An alanine in a loop, its small side chain surrounded by hydrophobic antibody residues, is the landmark of this site on a transcriptional regulator from Acidithiobacillaceae. The binder is an antibody Fv, with heavy (HC) and light (LC) chains each numbered sequentially. Nothing here is measured in a laboratory: the structures and the effect of every change are computed.

Target sequence, possibly a single domain: MNLISYLDEFGNSALAQALGVTPSLISQWKTGRRNISPESAIRIERATAGAVTRAELRPDIFGPLHHEPQDRGAA

Starting design: VH: EVKLEESGGGLVQPGGSMKLSCVASRFDFQFVEMNWVRQSPEKGLEWVAQIKVKSKSYATHYAESVKGRFTISRDDSKSSVYLQMNNLRAEDTGIYYCTGKLFLNWGQGTLVTVSA VL: DIVMTQAAPSVPVTPGESVSISCRSSKSLVDSKGKNYLYWFLQRPGQSPQLLIYRATKRMSGVPDRFSGSGSGTAFTLRISRVEAEDVGVYYCMQLYEYPYTFGAGTKLELK

Backbone model:
Amino acid sequence: MNLISYLDEFGNSALAQALGVTPSLISQWKTGRRNISPESAIRIERATAGAVTRAELRPDIFGPLHHEPQDRGAA
Amino acid sequence: EVKLEESGGGLVQPGGSMKLSCVASRFDFQFVEMNWVRQSPEKGLEWVAQIKVKSKSYATHYAESVKGRFTISRDDSKSSVYLQMNNLRAEDTGIYYCTGKLFLNWGQGTLVTVSA
Amino acid sequence: DIVMTQAAPSVPVTPGESVSISCRSSKSLVDSKGKNYLYWFLQRPGQSPQLLIYRATKRMSGVPDRFSGSGSGTAFTLRISRVEAEDVGVYYCMQLYEYPYTFGAGTKLELK
């Protein structure tokens, strides 16, 4: 599921507590006001037990891979 | 690649007891609510029990058919969830899966057979 | 307890056809915010169940768009367009509206 759908289901505070971050940071990620770092994407995946994956959060870095070269960063 | 691995199943006589274990890896187990779900040919899939996390005081919920006989517990230091099953009946026979929240991740199951 | 009814125990299908699988609940699964707590699972032969659809209509990541969920309240449908061989297995609906959580009896999708 995407991050918005997950937070709609479980709330911002639960994820913030699991990650040791503020609910404000979770809200900034949800709205796109702050980018999710690759490290944070991995932590979110672990905290959500794979409900929200790093590939879903950062497809430019972790996207669907057949171990093919991808033009990541051509944003 | 979340991993859940159930163990502890086997053959037991009616009225007997058995304890199932599930070891989790590759996720932050301590923040994830855990469930047991069983499956039999006669009844299909049946939710059995849930245990919440420390921030929810490890609250538990049970299906009526197992309430008073089964106890779900967890040990976050071992990334493990358990199901203590007492006073077992033939209708408790089935494959027991441990699952995470929203039933997204499932183990392969452990078989429990209750037969005379 | 909420009773989940899947009236068809099996549905035979030819590859490339479309099918619908029905699920009914004995109680409305919609909350005050309009959210339907109905979930669809597929269990392929020899595998553990896999969540396909959450909140009645939302596909999990990696689920093909030929799967779609619809319905609200007490009546729900899973539609599979252009069925493929990999779609065979048993489809379960499940409610997460209230404890105890309950499943339908399952509908087996079989190739002719």

That alanine is target Ala49, met at the start by HC Val2, Phe27 and Val32. Elsewhere, the third HC loop lies against target Met1, Glu9 and Phe10, while LC Lys35 and Arg55 form salt bridges with target Asp8 and Glu9, respectively. Each step alters the current lead, the best design so far.

What happens with tyrosine in place of HC Phe27 and glycine in place of LC Tyr54?

Prediction: A large loss, and the starting design remains the current lead. HC Phe27 rests against target Ala49, and LC Tyr54, a framework residue, against target Met1. Adding a hydroxyl to one ring and deleting the other could disturb either contact, but the variant cannot be placed reliably on the target, and neither change is isolated.

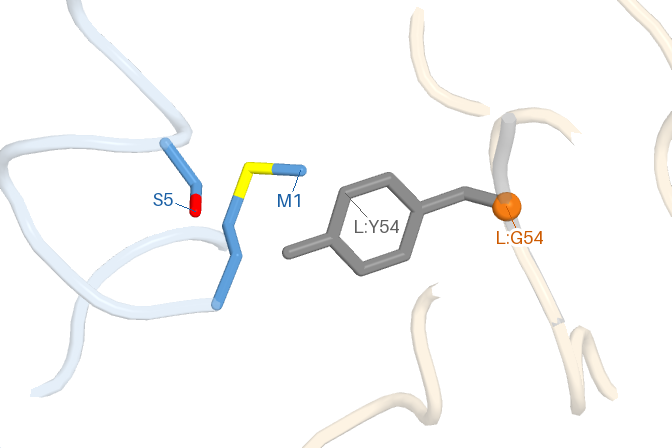
Glycine in place of LC Tyr54, overlaid on the earlier pose near target Met1 and Ser5, with the old side chain gray, the new residue orange and target residues blue. In every panel, a dashed line is a polar contact in that particular model; the text follows the consensus of the predictions, so the two can differ.

How does the design fare with leucine in place of HC Phe27 and glycine in place of HC Asp28?

Prediction: It ranks far lower, and both changes are dropped. In the first HC loop, Asp28 touches target Arg46 and Ala47, holding the arginine through a salt bridge and a hydrogen bond between backbones. Glycine removes the charge and may loosen the loop, while leucine removes the ring beside target Ala49. No dependable pose emerges to show which matters more.

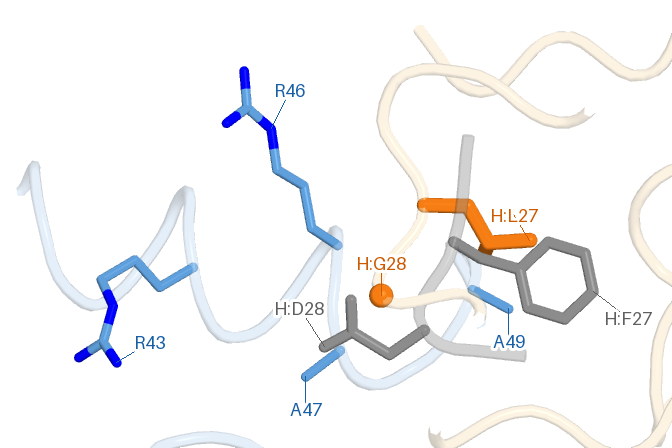
Leucine in place of HC Phe27 and glycine in place of HC Asp28, with target Arg43, Arg46, Ala47 and Ala49.

What about glutamine in place of HC Lys101, together with methionine in place of HC Leu102?

Prediction: Computed binding goes up, and this becomes the current lead. Both positions in the third HC loop keep their partners: target Phe10 for the first, and target Met1, Glu9 and Phe10 for the second. LC Arg55 also gains close contact with target Glu9. A neutral amide may suit the aromatic neighbor better than a charge, or flexible methionine may fit more snugly; the credit belongs to the pair.

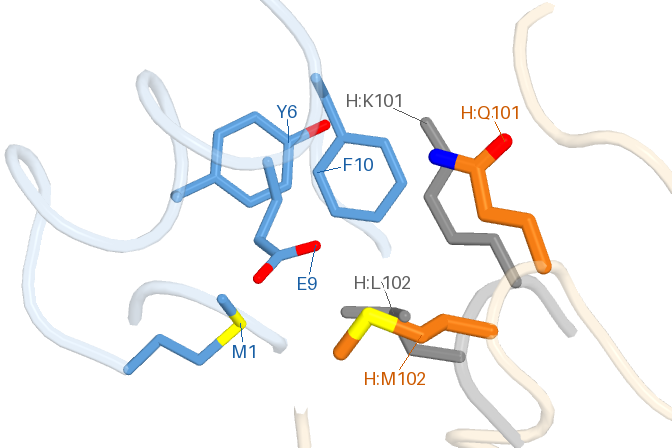
Glutamine in place of HC Lys101 and methionine in place of HC Leu102, with target Met1, Tyr6, Glu9 and Phe10.

What follows from glutamate in place of HC Asp28 and alanine in place of LC Lys35?

Prediction: Predicted affinity is much lower, so the current lead stands. Glutamate keeps the charge that pairs with target Arg46 but carries it farther out. Alanine, in the first LC loop, lacks the amino group that reaches target Asp8. Either could be costly, and the variant's position on the target is too uncertain to say more.

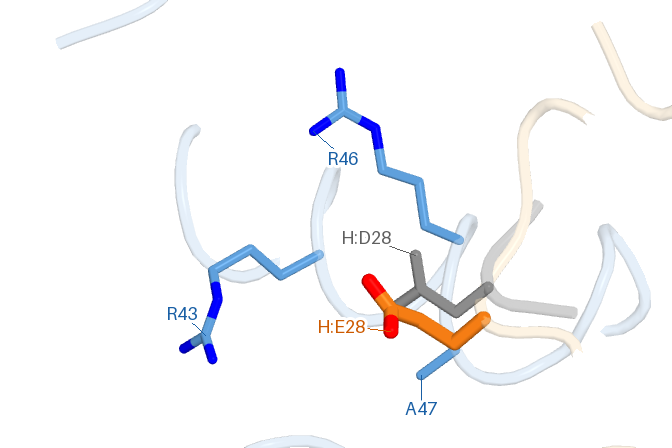
Glutamate in place of HC Asp28, with target Arg43, Arg46 and Ala47.

What does isoleucine in place of HC Leu104 do?

Prediction: It is predicted to boost binding and is carried forward. Leucine at this position in the third HC loop sits against target Ala51, whereas isoleucine only grazes target Met1 and Ala51. The contacts do not explain the gain, though branching nearer the backbone might favor a useful loop shape.

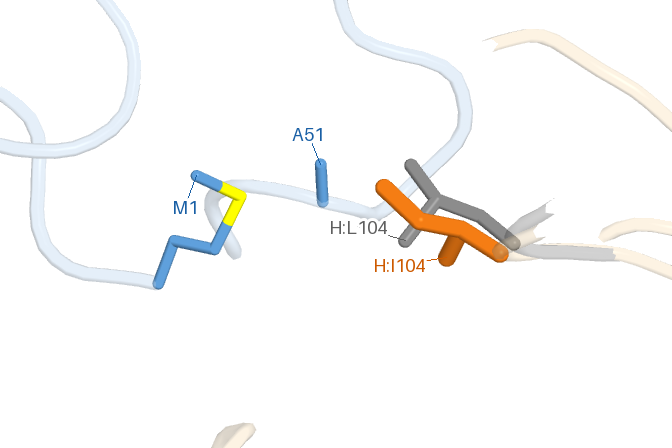
Isoleucine in place of HC Leu104, with target Met1 and Ala51.

How does phenylalanine in place of LC Met60 compare?

Prediction: The ranking is about the same, and methionine stays. Both side chains reach from the second LC loop to target Met1, which suggests that a ring adds little to this hydrophobic contact.

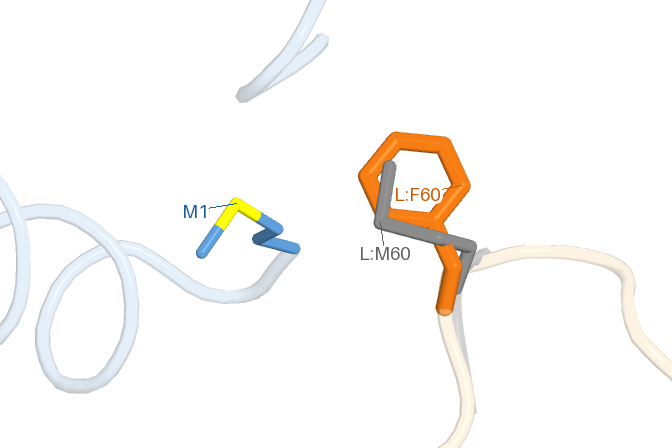
Phenylalanine in place of LC Met60, with target Met1.

What is the effect of tryptophan in place of HC Phe27?

Prediction: Computed binding goes down sharply, so phenylalanine is retained. Either ring lies against target Ala49, so no lost contact accounts for the drop. The larger indole may fit poorly between loop and target. A need for phenylalanine's particular shape would also agree with the tyrosine and leucine steps, although each included a second change.

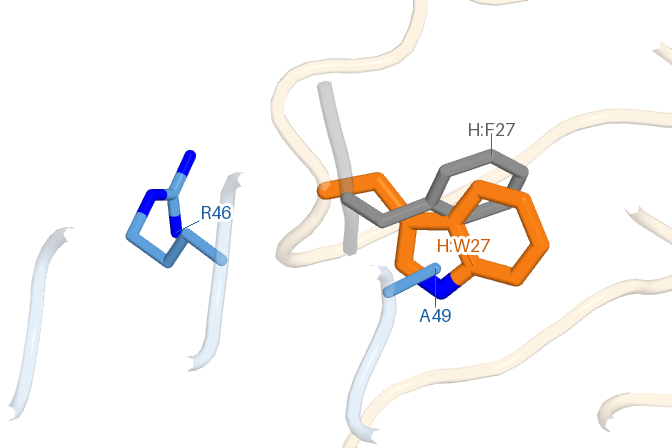
Tryptophan in place of HC Phe27, with target Arg46 and Ala49.

What comes of methionine in place of HC Phe31?

Prediction: A predicted loss, and the change is set aside. From the first HC loop, both residues meet Ala18 on a target helix. A flat, rigid ring may cover that small side chain better than a flexible chain does.

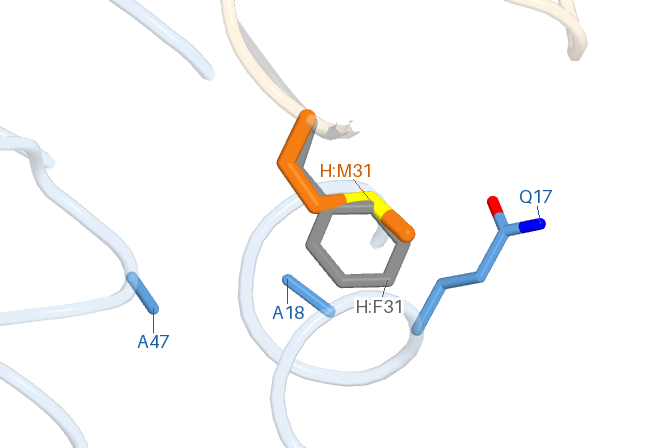
Methionine in place of HC Phe31, with target Gln17, Ala18 and Ala47.

And with asparagine in place of LC Ser61?

Prediction: Predicted affinity is essentially unchanged, and serine remains. In the current lead, this residue of the second LC loop hydrogen-bonds to the backbone of target Met1. Asparagine makes the same bond, so either small polar side chain appears adequate.

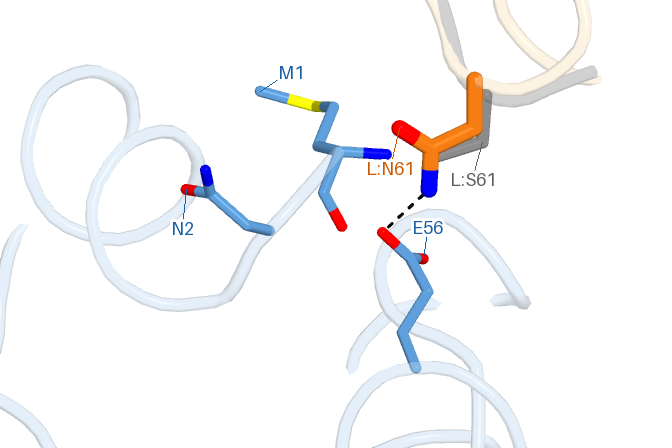
Asparagine in place of LC Ser61, with target Met1, Asn2 and Glu56.

Where does isoleucine in place of HC Val32 leave the design?

Prediction: It ranks higher and takes over as the current lead. Going into this step, valine in the first HC loop only brushes target Ala47 and Ala49. Isoleucine settles against target Thr48 and Ala49, so its extra carbon probably fills a small gap while preserving valine's branched shape.

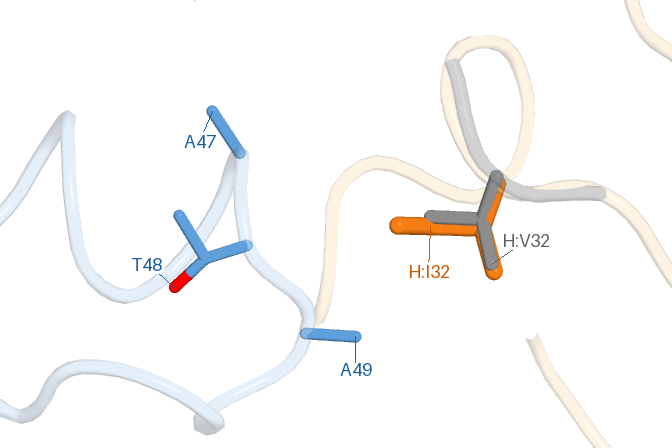
Isoleucine in place of HC Val32, with target Ala47, Thr48 and Ala49.

What results from glycine in place of HC Arg26 and tryptophan in place of LC Tyr54?

Prediction: The pair is predicted to diminish binding and is not kept. Position 26, in the first HC loop, hardly reaches target Arg46 either way. LC tryptophan contacts target Met1, Ser5 and Glu9 but lacks tyrosine's hydrogen bond to that serine, and LC Arg55 loses its close fit against target Glu9. These losses may matter, though a more flexible HC loop could also contribute.

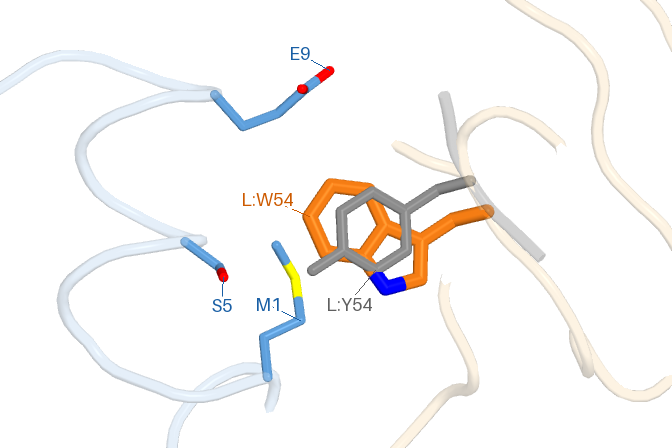
Tryptophan in place of LC Tyr54, with target Met1, Ser5 and Glu9.

How do asparagine in place of HC Ile104 and phenylalanine in place of LC Met60 fare together?

Prediction: The design ranks much lower, leaving the current lead as it is. Asparagine trades isoleucine's faint contacts for a hydrogen bond to the backbone of target Ala49, and phenylalanine touches target Ala51 as well as Met1. LC Tyr54 gains contact with target Ser5, but both it and HC Met102 lose their packing against target Glu9. Since phenylalanine alone makes little difference in an earlier step, the polar asparagine is the likelier cause, despite its new bond.

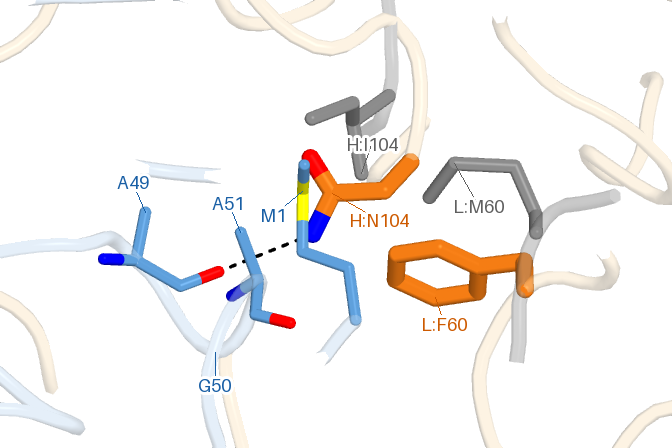
Asparagine in place of HC Ile104 and phenylalanine in place of LC Met60, with target Met1, Ala49, Gly50 and Ala51.

What happens with leucine in place of HC Phe31?

Prediction: Predicted affinity is lower, and phenylalanine stays. Leucine keeps the contact with target Ala18 and even adds target Ala47. Taken with the methionine result, this suggests that the ring's shape matters beyond simply being hydrophobic.

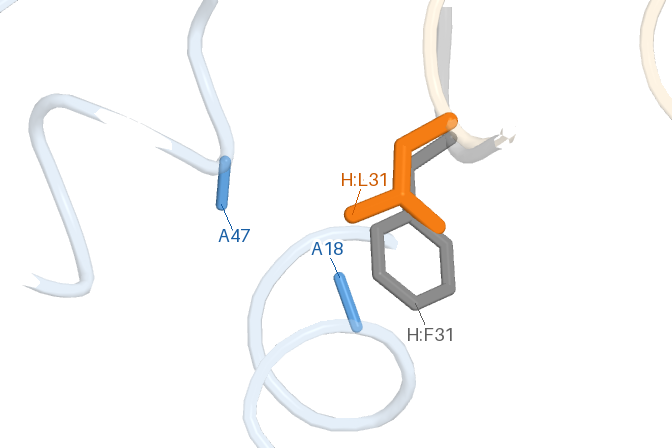
Leucine in place of HC Phe31, with target Ala18 and Ala47.

What does histidine in place of LC Arg55 do?

Prediction: It brings a large predicted loss and is discarded. Arginine, in the second LC loop, lies along target Glu9 and forms a salt bridge with it. Shorter and mostly neutral, histidine offers only a hydrogen bond, and LC Tyr54 shifts its packing from target Glu9 to Ser5. LC Lys35 picks up a salt bridge to target Glu9 and HC Ile104 closes on target Ala51, but these apparently cannot replace the arginine.

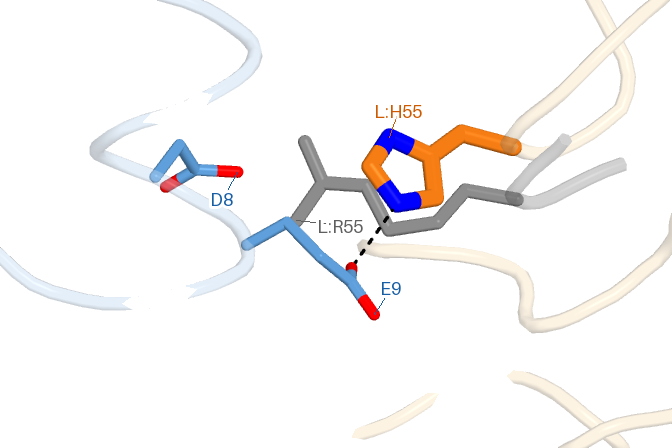
Histidine in place of LC Arg55, with target Asp8 and Glu9.

How does histidine in place of HC Gln101 compare?

Prediction: Computed binding holds about level, so glutamine is kept. Both residues hydrogen-bond to target Tyr6 and rest against target Phe10. Histidine also leans on that tyrosine, with no evident benefit.

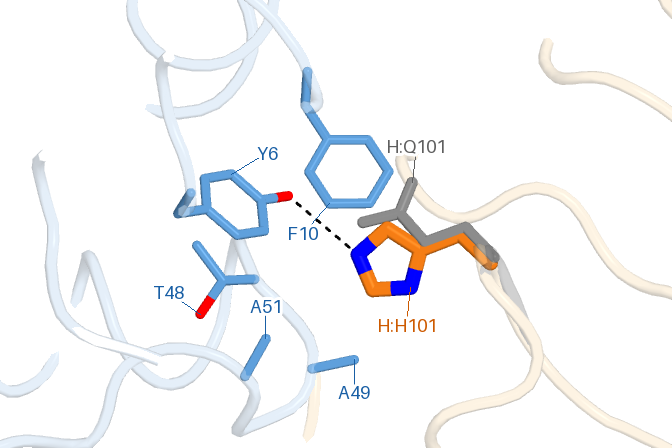
Histidine in place of HC Gln101, with target Tyr6, Phe10, Thr48, Ala49 and Ala51.

The best design overall ranks far higher than the start and has a confidently predicted interface. It carries isoleucine in place of HC Val32, glutamine in place of HC Lys101, methionine in place of HC Leu102 and isoleucine in place of HC Leu104.

Final design: VH: EVKLEESGGGLVQPGGSMKLSCVASRFDFQFIEMNWVRQSPEKGLEWVAQIKVKSKSYATHYAESVKGRFTISRDDSKSSVYLQMNNLRAEDTGIYYCTGQMFINWGQGTLVTVSA VL: DIVMTQAAPSVPVTPGESVSISCRSSKSLVDSKGKNYLYWFLQRPGQSPQLLIYRATKRMSGVPDRFSGSGSGTAFTLRISRVEAEDVGVYYCMQLYEYPYTFGAGTKLELK

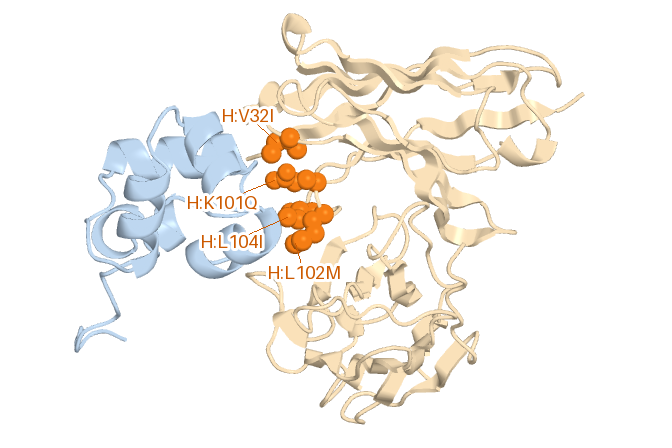
The final complex, with the target pale blue, the binder pale orange and side chains that differ from the start as orange spheres.

The predictions favor closely fitted hydrophobic side chains over the target's alanines: HC Phe27 and Ile32 around target Ala49, and HC Phe31 on target Ala18. In the third HC loop, they favor glutamine or histidine at 101 beside target Tyr6 and Phe10, accompanied by methionine at 102, and isoleucine at 104. Among charged residues, they favor LC Arg55 opposite target Glu9. Evidence from paired changes also supports keeping HC Asp28 at target Arg46, LC Lys35 at target Asp8 and LC Tyr54 at target Met1 and Ser5.

There is some latitude beside target Met1, where LC position 60 accepts phenylalanine and 61 accepts asparagine. The predictions argue against enlarging HC Phe27, replacing the ring of HC Phe31 with a nonaromatic chain, giving up the charge of LC Arg55 and, probably, making HC position 104 polar.